Antibody substitutions against a Bacteroidales HU domain-containing protein

The target is an HU domain-containing protein from Bacteroidales, possibly one domain of it: MSILYKTTRFADTFTGNKETNVRVQLLSWDTLDTKAFVEYLADKNNLSKGDTYKNLTMVLEGIEAVLKNGNILNLDDFGSFSLNGSFCKDKQPGENHRAESIEIKNVVFKAEKQLKKRIATAGFEKYNPERHNKRKY

The starting antibody Fv, numbered sequentially along each chain: VH: EVQLVQSGAEVKKPGSSVKVSCKASGGTFRSKALSWVRQAPGQGLEWMGVINLTNGLTNYAQKFQGRVTITADESTSTAYMELSSLRSEDTAVYYCARGKSHLFNFASWGQGTLVTVSS VL: NFMLTQPHSVSESPGKTVTISCTRSSGNIGSSFVQWYQQRPGSAPTTVIYEDNKRPSGVPDRFSGSIDSSSNSASLTISGLKTEDEADYYCQSSLLSERIAVFGGGTKLTVL

This is the structural model for those sequences.
């Protein structure tokens, strides 16, 4: 199954010419929650949902634990997890910069080039209402 | 809870098409997905296809690929199933069934629509 | 893909317990959620079990669902049988990666 995309024309703000300006948007077929992801993984690996959930939980808790211990997690051929911090909005940033004024801004994932390449091997297919059904917009 | 109300019975000739509707009571599906399931007289339940109600994308059983079209209209909270090139073996009761948070955990069913295909 | 096989019919006396099996032909029964539907004559199906063993609101606790890995099957168990339990029962599972649902062939329950 290929990754669906659509294209959208837009005007050049300087000339107003719409015919040469195109942007691409990748479409998502579904948003999987944890139950659905466990089912997907269990099926792909011929495992029970229970065993799959246990394995997934171990990995997710492991990622959390590694980051809490002040590390960067780099998973070979996949990507890395790291933390970004910031000052709390309700604290004065010019004070002693005490620990109480620090919060986690983001947990950041950075994909490796190889992960992007592997995902792209799925190929791309332009969304066609006649073939992929129509959605009233 | 959401009730699904379907359109009335239809009598069709071979080679024609039928379009069955399924409307959510209360103005919204409140569902991730809706499937169409049919039952020929004296037979079991047969899944035909699913629509993801959040984006309008569909998947069909291979048996019906090319003949079935499932659509939804958010403004009217109504889904549709159209089956073309009808044959006598398409005579069945057609049900809509909604998946609340999962594609295929059907939480509620429409009352069914009898489609009769006869010459 | 896989098939779900159910017995064509089962019967049992009021007050007794019946078990309806649902055997998966390939892969692991435990990899997907299993639903059970009750269909009385002339009526639409209604859900009696979802997600293997959960009951919707209003379904009596004498209905229960289970998974048996050793026989690669799901089971619907109805205890304290009542005459109103006489219906057709369907198991259903899915292959989420293929975005398809699969129904069993159905079982006619007769309460004698």
């Amino acid at each position: 199954m290929s990754i669906l995309y659509k294209t959208t024309r837009f005007a050049d703000t300087f000339t107003g010419n719409k015919e040469t300006n195109v942007r691409v948007q990748l479409l998502s077929w579904d948003t999987l929650d944890t139950k659905a992801f466990v089912e997907y993984l269990a099926d792909k690996n011929n495992l029970s949902k229970g065993d799959t959930y246990k394995n997934l939980t171990m990995v997710l808790e492991g990622i959390e634990a590694v980051l809490k211990n002040g590390n960067i997690l780099n998973l070979d051929d996949f990507g890395s997890f790291s933390l970004n911090g910031s000052f709390c909005k309700d604290k004065q940033p010019g004070e002693n910069h005490r620990a109480e004024s620090i919060e986690i801004k983001n947990v950041v994932f950075k994909a490796e080039k190889q992960l992007k390449k592997r995902i792209a091997t799925a190929g791309f297919e332009k969304y066609n209402p006649e073939r992929h059904n129509k959605r009233k917009y | 809870e959401v009730q699904l109300v379907q359109s009335g019975a239809e009598v069709k000739k071979p080679g024609s098409s039928v379009k069955v509707s399924c409307k959510a009571s209360g103005g919204t599906f409140r569902s991730k997905a809706l499937s169409w399931v049919r039952q020929a007289p004296g037979q079991g339940l047969e899944w035909m296809g699913v629509i993801n109600l959040t984006n309008g994308l569909t998947n069909y059983a291979q048996k019906f690929q090319g003949r079935v079209t499932i659509t939804a209209d958010e403004s009217t909270s109504t889904a549709y199933m159209e089956l073309s090139s009808l044959r006598s073996e398409d005579t069945a009761v057609y049900y809509c069934a909604r998946g609340k948070s999962h594609l295929f955990n059907f939480a509620s069913w429409g009352q069914g629509t009898l489609v009769t295909v006869s010459s | 893909n896989f098939m779900l096989t159910q017995p064509h019919s089962v019967s049992e006396s009021p007050g007794k317990t019946v078990t309806i099996s649902c055997t998966r032909s390939s892969g692991n029964i435990g990899s997907s959620f299993v639903q059970w539907y009750q269909q009385r004559p002339g009526s639409a199906p209604t859900t009696v079990i979802y997600e293997d063993n959960k009951r919707p609101s209003g379904v009596p606790d004498r209905f229960s669902g289970s998974i048996d890995s050793s026989s690669n099957s799901a089971s619907l168990t109805i205890s304290g049988l009542k005459t109103e339990d006489e219906a057709d029962y369907y198991c259903q599972s899915s292959l989420l990666s293929e975005r398809i649902a699969v129904f069993g062939g159905g079982t006619k329950l007769t309460v004698l």

Every structure and binding effect described here is predicted by computation, not measured.

Step 1 makes light-chain G27N and G30D in CDR-L1. Gly27 only grazes target Asn46, while Gly30 hydrogen-bonds through its backbone to target Lys49. The pair is predicted to strengthen binding and becomes the reference, the design that subsequent substitutions build on and are compared with. Asn27 rests against Asn46, and Asp30 keeps the backbone bonds while adding contact with target Ser48 and a salt bridge to Lys49. Either substitution could be responsible.

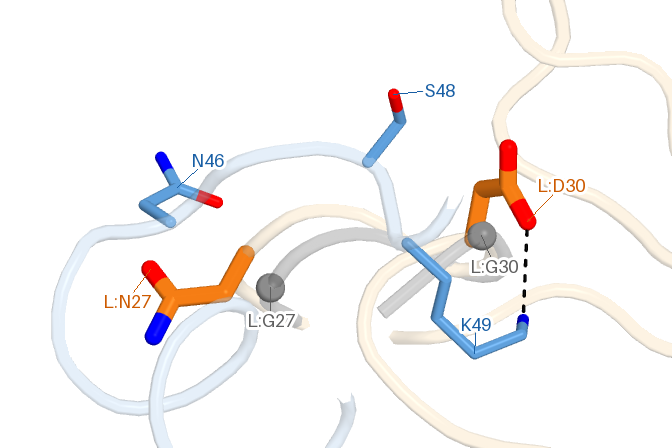
Light-chain G27N and G30D near target Asn46, Ser48 and Lys49, with old side chains gray, new ones orange and target residues blue. The close-ups each come from a single predicted structure, whose polar contacts are dashed; the text follows the consensus of the predictions, so the two can differ.

Step 2 combines heavy-chain L103Y with light-chain S32N and F33R. Leu103, in CDR-H3, touches target Trp29. In CDR-L1, Ser32 and Phe33 both contact target Glu39 and Lys49, and Phe33 also reaches target Lys35. Predicted affinity is lower. Tyr103 adds contact with target Asp30, Asn32 keeps serine's partners, and Arg33 forms a salt bridge with Glu39. However, packing against Lys35 and the bond from light-chain Ser94 to Glu39 disappear, which may outweigh those gains.

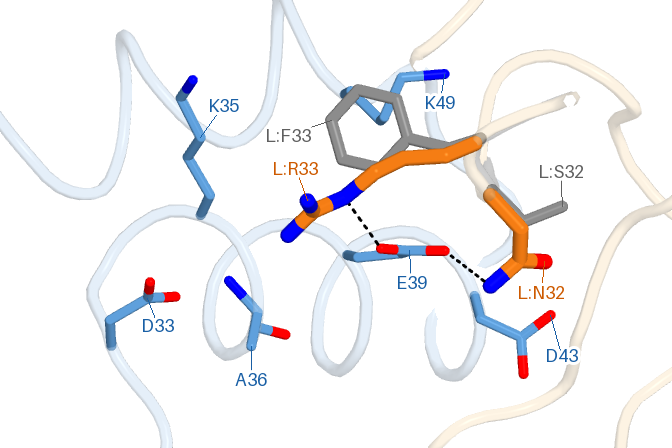
Light-chain S32N and F33R near target Lys35, Glu39, Asp43 and Lys49.

Step 3 tries light-chain F33E and L96R, replacing the same ring and a CDR-L3 leucine that lies against target Ala36 and Glu39. This is computed to be unfavorable. Arg96 forms salt bridges to target Asp30 and Glu39, and Glu33 forms one to target Lys35. But Glu33 also puts a negative charge beside Glu39, a plausible cost on top of losing the ring.

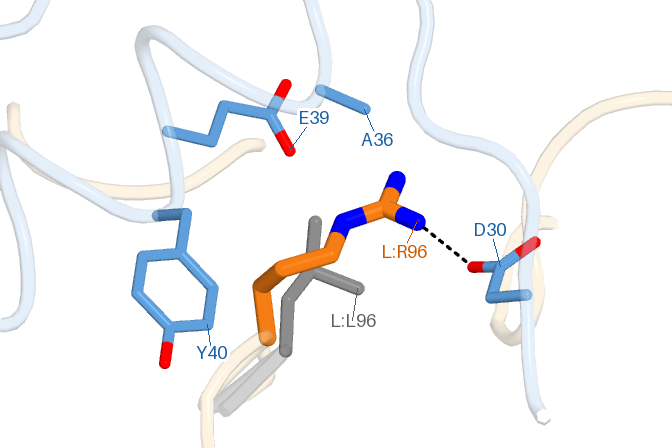
Light-chain L96R with target Asp30, Ala36, Glu39 and Tyr40.

Step 4 pairs heavy-chain L103K, at the contact with target Trp29, with light-chain S31M, where the CDR-L1 serine sits against target Ala42 and Asp43. The variant is expected to be a much weaker binder. It cannot be placed reliably on the target, so crowding by methionine and a poorly tolerated lysine charge are only guesses.

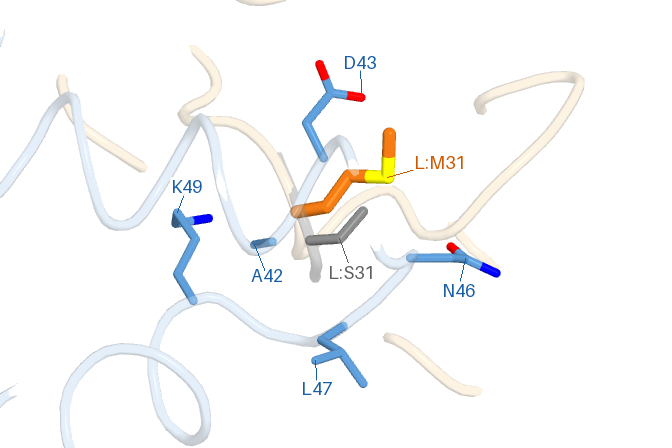
Light-chain S31M beside target Ala42, Asp43 and Leu47.

Step 5 makes heavy-chain S31R, N55S and H102S, one in each CDR. Ser31 has no lasting target contact, Asn55 hydrogen-bonds to the backbone of target Ser28 and Trp29, and His102 bonds to target Glu39. Predicted affinity is higher, making this the reference. Ser55 both bonds to and packs against Trp29, while Arg31 and Ser102 hold no steady contacts. Heavy-chain Val50 and Thr58 now engage Trp29, and heavy-chain Asn52 bonds to target Asp30. A closer CDR-H2 fit may explain the gain, though no substitution is isolated.

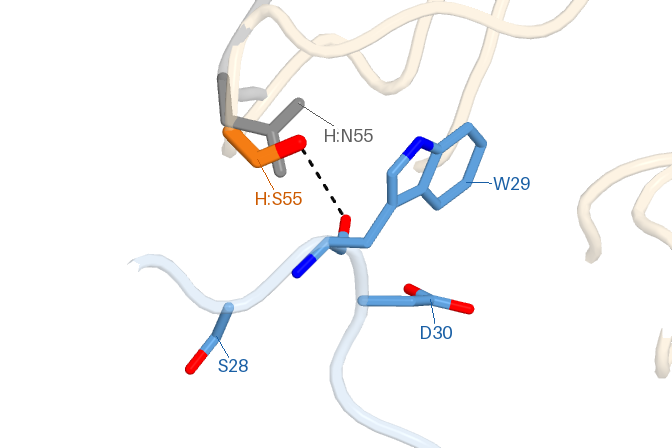
Heavy-chain N55S with target Ser28, Trp29 and Asp30.

Step 6 introduces heavy-chain L57H and light-chain S31W. Leu57, in CDR-H2, nestles among target Leu4, Trp29 and Tyr127, and Ser31 touches target Ala42. Together they are predicted to weaken binding greatly. No dependable bound arrangement emerges. Tryptophan may be too bulky beside the helix, or histidine too polar for the hydrophobic patch.

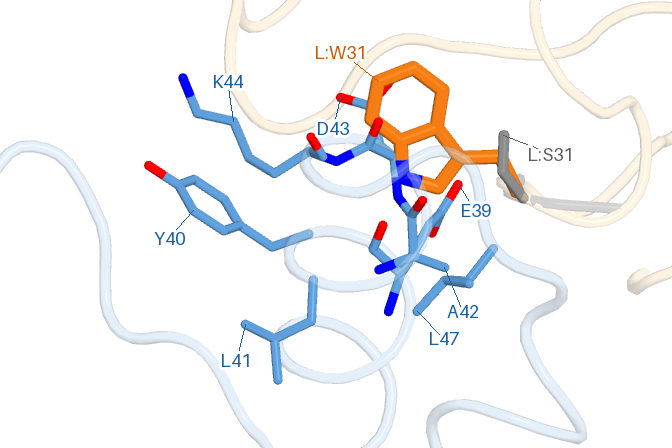
Light-chain S31W, overlaid on the reference pose, near target Glu39, Ala42 and Asp43.

Step 7 makes light-chain N27D and R99P. Asn27 contacts target Asn46, and Arg99 in CDR-L3 leans on target Trp29. The combination is predicted to be very harmful. There is no trustworthy complex to inspect, but proline could both remove the Trp29 contact and distort the loop.

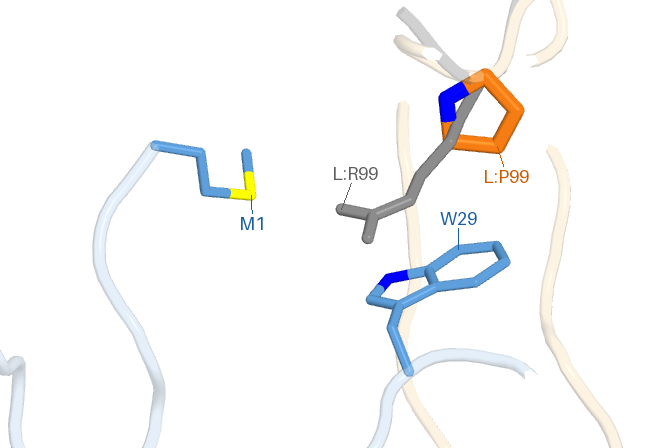
Light-chain R99P, overlaid on the reference pose, near target Met1 and Trp29.

Step 8 tests light-chain S31Q and R99I, which again alter contacts with target Ala42 and Trp29, respectively. Predicted affinity is far lower, and the binding geometry is uncertain. Every larger residue tried at light-chain position 31 accompanies a steep drop, suggesting limited room, although each comes with a second substitution.

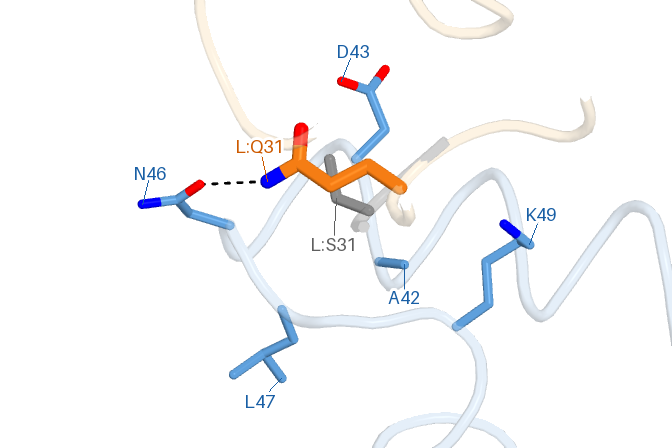
Light-chain S31Q beside target Ala42, Asp43 and Leu47.

Step 9 combines heavy-chain L103R with light-chain D30F and S97M. Leu103 touches target Trp29, Asp30 holds target Ser48 and Lys49, and Ser97 in CDR-L3 contacts target Tyr40 and Lys44 while bonding to Asp43. The set is computed to be strongly unfavorable. The antibody shifts, with Arg103 leaving Trp29 to pair with target Asp33, close to the like charge of Lys35. Phe30 loses the Lys49 bonds, and Met97 touches target Leu32 and Tyr40 without bonding to Asp43. Losing several anchors together probably explains the drop.

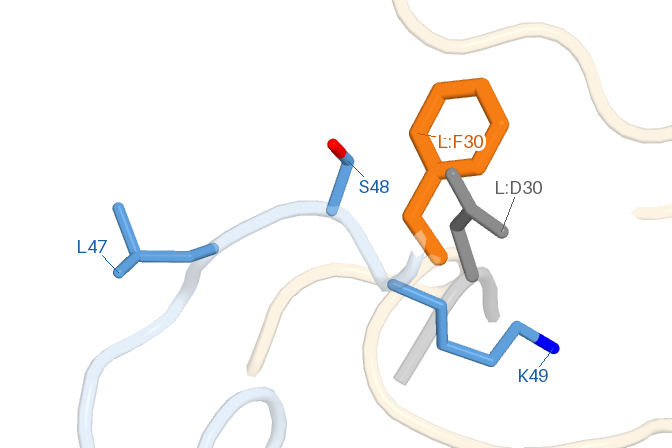
Light-chain D30F with target Leu47, Ser48 and Lys49.

Step 10 makes heavy-chain N52V and light-chain F33Q. Asn52 hydrogen-bonds to target Asp30 and the Trp29 backbone, while Phe33 lies across target Lys35, Glu39 and Lys49. A weaker binder is expected. Val52 still touches Trp29, but its side chain cannot hydrogen-bond. Gln33 bonds to Glu39 but gives up Lys35. Either loss could matter.

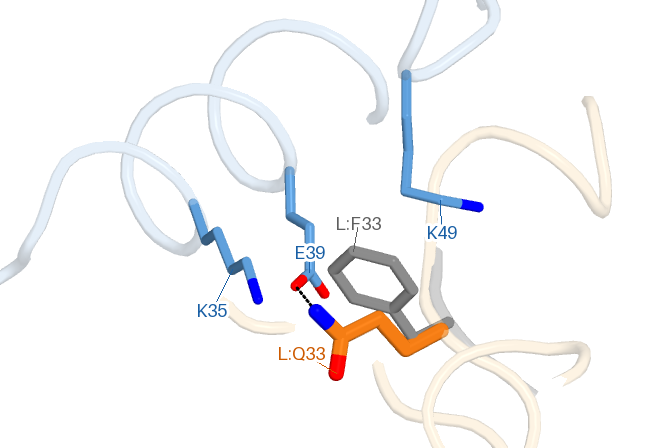
Light-chain F33Q among target Lys35, Glu39 and Lys49.

Step 11 brings in light-chain E51N and S94L. Glu51 in CDR-L2 forms a salt bridge with target Lys35, and Ser94 in CDR-L3 bonds to target Glu39. These substitutions are predicted to weaken binding sharply. The new contacts cannot be assigned with confidence, but the missing charge and hydroxyl would plausibly leave this charged helix short of partners.

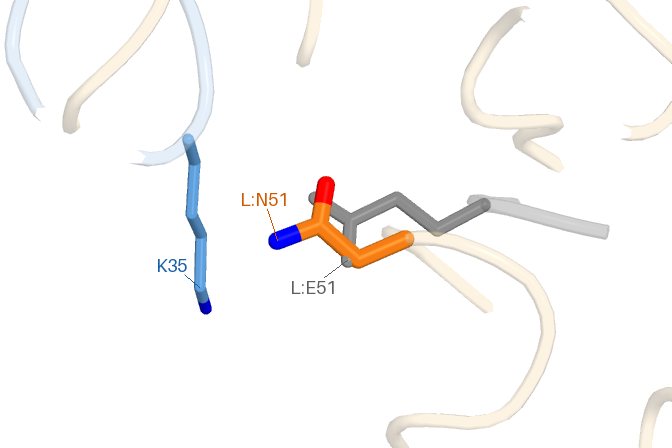
Light-chain E51N beside target Lys35.

Step 12 pairs heavy-chain L57M with light-chain D30Q. Leu57 contacts target Leu4, Trp29 and Tyr127, and Asp30 has its salt bridge to target Lys49. The pair is predicted to be harmful. Met57 keeps leucine's partners and adds target Leu27 and Ser28. Gln30 retains the backbone bonds but lacks the charge, which seems the likelier cost.

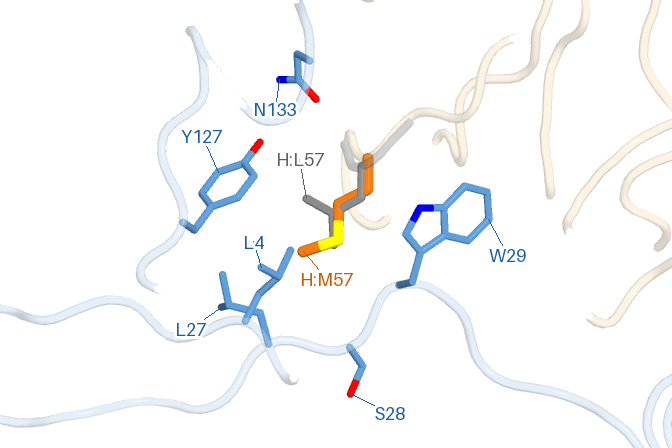
Heavy-chain L57M with target Leu4, Leu27, Ser28, Trp29 and Tyr127.

Step 13 repeats heavy-chain L57M at that patch, now with light-chain S32N, where serine contacts target Glu39 and Lys49. This is computed to be favorable and becomes the reference. Met57 gains target Leu27 and Ser28 but leaves Tyr127. Asn32 hydrogen-bonds to both target Glu39 and Asp43, as an amide can between two carboxylates. Those bonds, absent in step 2, may help offset the loss of the salt bridge from light-chain Asp30 to Lys49.

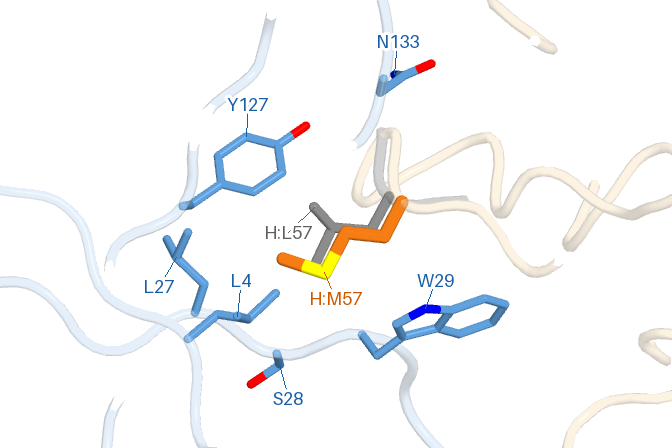
Heavy-chain L57M near target Leu4, Leu27, Ser28 and Trp29.

Step 14 makes heavy-chain A33L and G99S with light-chain F33Y. Ala33 in CDR-H1 and Gly99 in CDR-H3 have no persistent target contacts, while Phe33 covers target Lys35, Glu39 and Lys49. Predicted affinity is lower. Leu33 just brushes target Trp29, Ser99 finds no steady partner, and Tyr33 loses Lys35. Heavy-chain Ser102 gains bonds to target Asp30 and Thr31, but heavy-chain Leu103 leaves Trp29 and light-chain Asn32 loses its bonds to Glu39 and Asp43. Added heavy-chain bulk may be rearranging the loops.

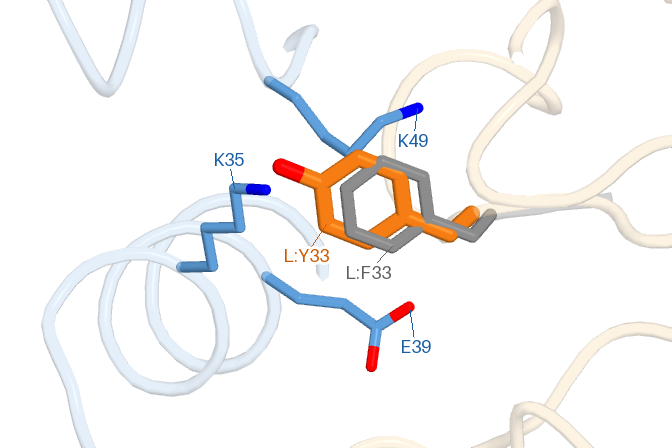
Light-chain F33Y among target Lys35, Glu39 and Lys49.

Step 15 tries light-chain F33Y at the same site with heavy-chain F106L, at a CDR-H3 position lacking steady target contact. The pair is predicted to be harmless but no real improvement, so the reference stays. Leu106 remains uninvolved, and Tyr33 preserves all of phenylalanine's contacts. This suggests that the heavy-chain substitutions cause the drop in step 14.

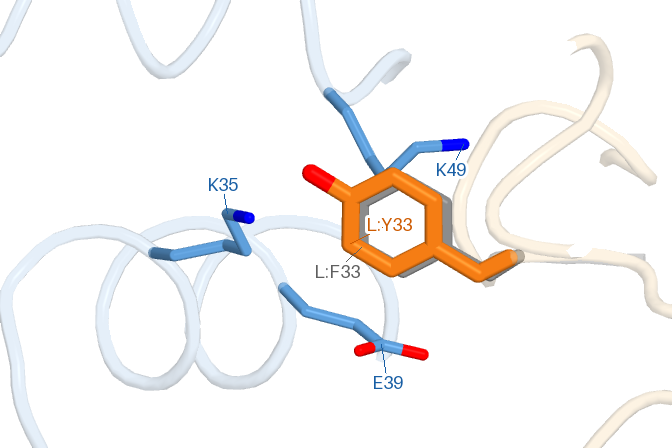
Light-chain F33Y with target Lys35, Glu39 and Lys49.

Step 16 combines heavy-chain M57L and F106L with light-chain I100L in CDR-L3. Of the old residues, only Met57 consistently touches the target, at Leu4, Leu27, Ser28 and Trp29. Predicted affinity is about unchanged, and the reference is kept. Leu57 trades Leu27 and Ser28 for target Tyr127, and the other two leucines make no lasting contact. Leucine and methionine thus look interchangeable here, pointing to light-chain S32N as the likelier source of the gain in step 13.

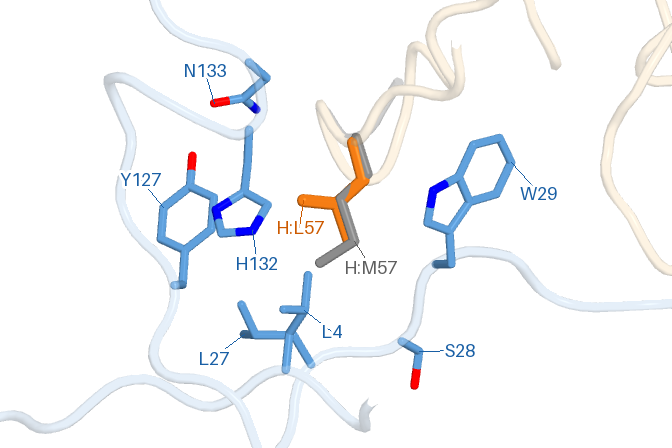
Heavy-chain M57L near target Leu4, Trp29 and Tyr127.

The best design overall comes from step 13 and carries heavy-chain S31R, N55S, L57M and H102S with light-chain G27N, G30D and S32N. It is expected to be a much stronger binder than the start, with moderate confidence in its modelled interface.

Its sequence: VH: EVQLVQSGAEVKKPGSSVKVSCKASGGTFRRKALSWVRQAPGQGLEWMGVINLTSGMTNYAQKFQGRVTITADESTSTAYMELSSLRSEDTAVYYCARGKSSLFNFASWGQGTLVTVSS VL: NFMLTQPHSVSESPGKTVTISCTRSSNNIDSNFVQWYQQRPGSAPTTVIYEDNKRPSGVPDRFSGSIDSSSNSASLTISGLKTEDEADYYCQSSLLSERIAVFGGGTKLTVL

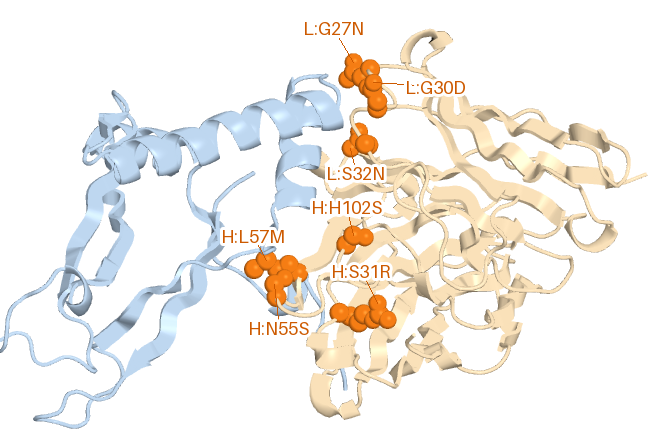
The whole final complex, with the target pale blue, the antibody pale orange and side chains that differ from the start as orange spheres.

Around target Trp29, the predictions favor hydrophobic packing edged with hydrogen bonds. That means leucine or methionine at heavy-chain position 57, heavy-chain Leu103 and light-chain Arg99 against the tryptophan, and compact polar residues, heavy-chain Asn52 and Ser55, bonding to its backbone.

Along the target helix and loop from Lys35 to Lys49, they favor a mostly polar light-chain surface: Asn27 against target Asn46, Asp30 and Glu51 near the lysines, and Asn32, Ser94 and Ser97 as donors to target Glu39 and Asp43. Light-chain position 31 appears best kept small, and position 33 aromatic.

Because the substitutions come in groups, the warnings are inferences too. The predictions disfavor bulk at light-chain position 31, losing the ring at light-chain position 33, replacing light-chain Arg99, a positive charge at heavy-chain position 103, and swapping hydrogen-bonding side chains for hydrophobic ones. They also give little support to adding a salt bridge at the expense of existing packing.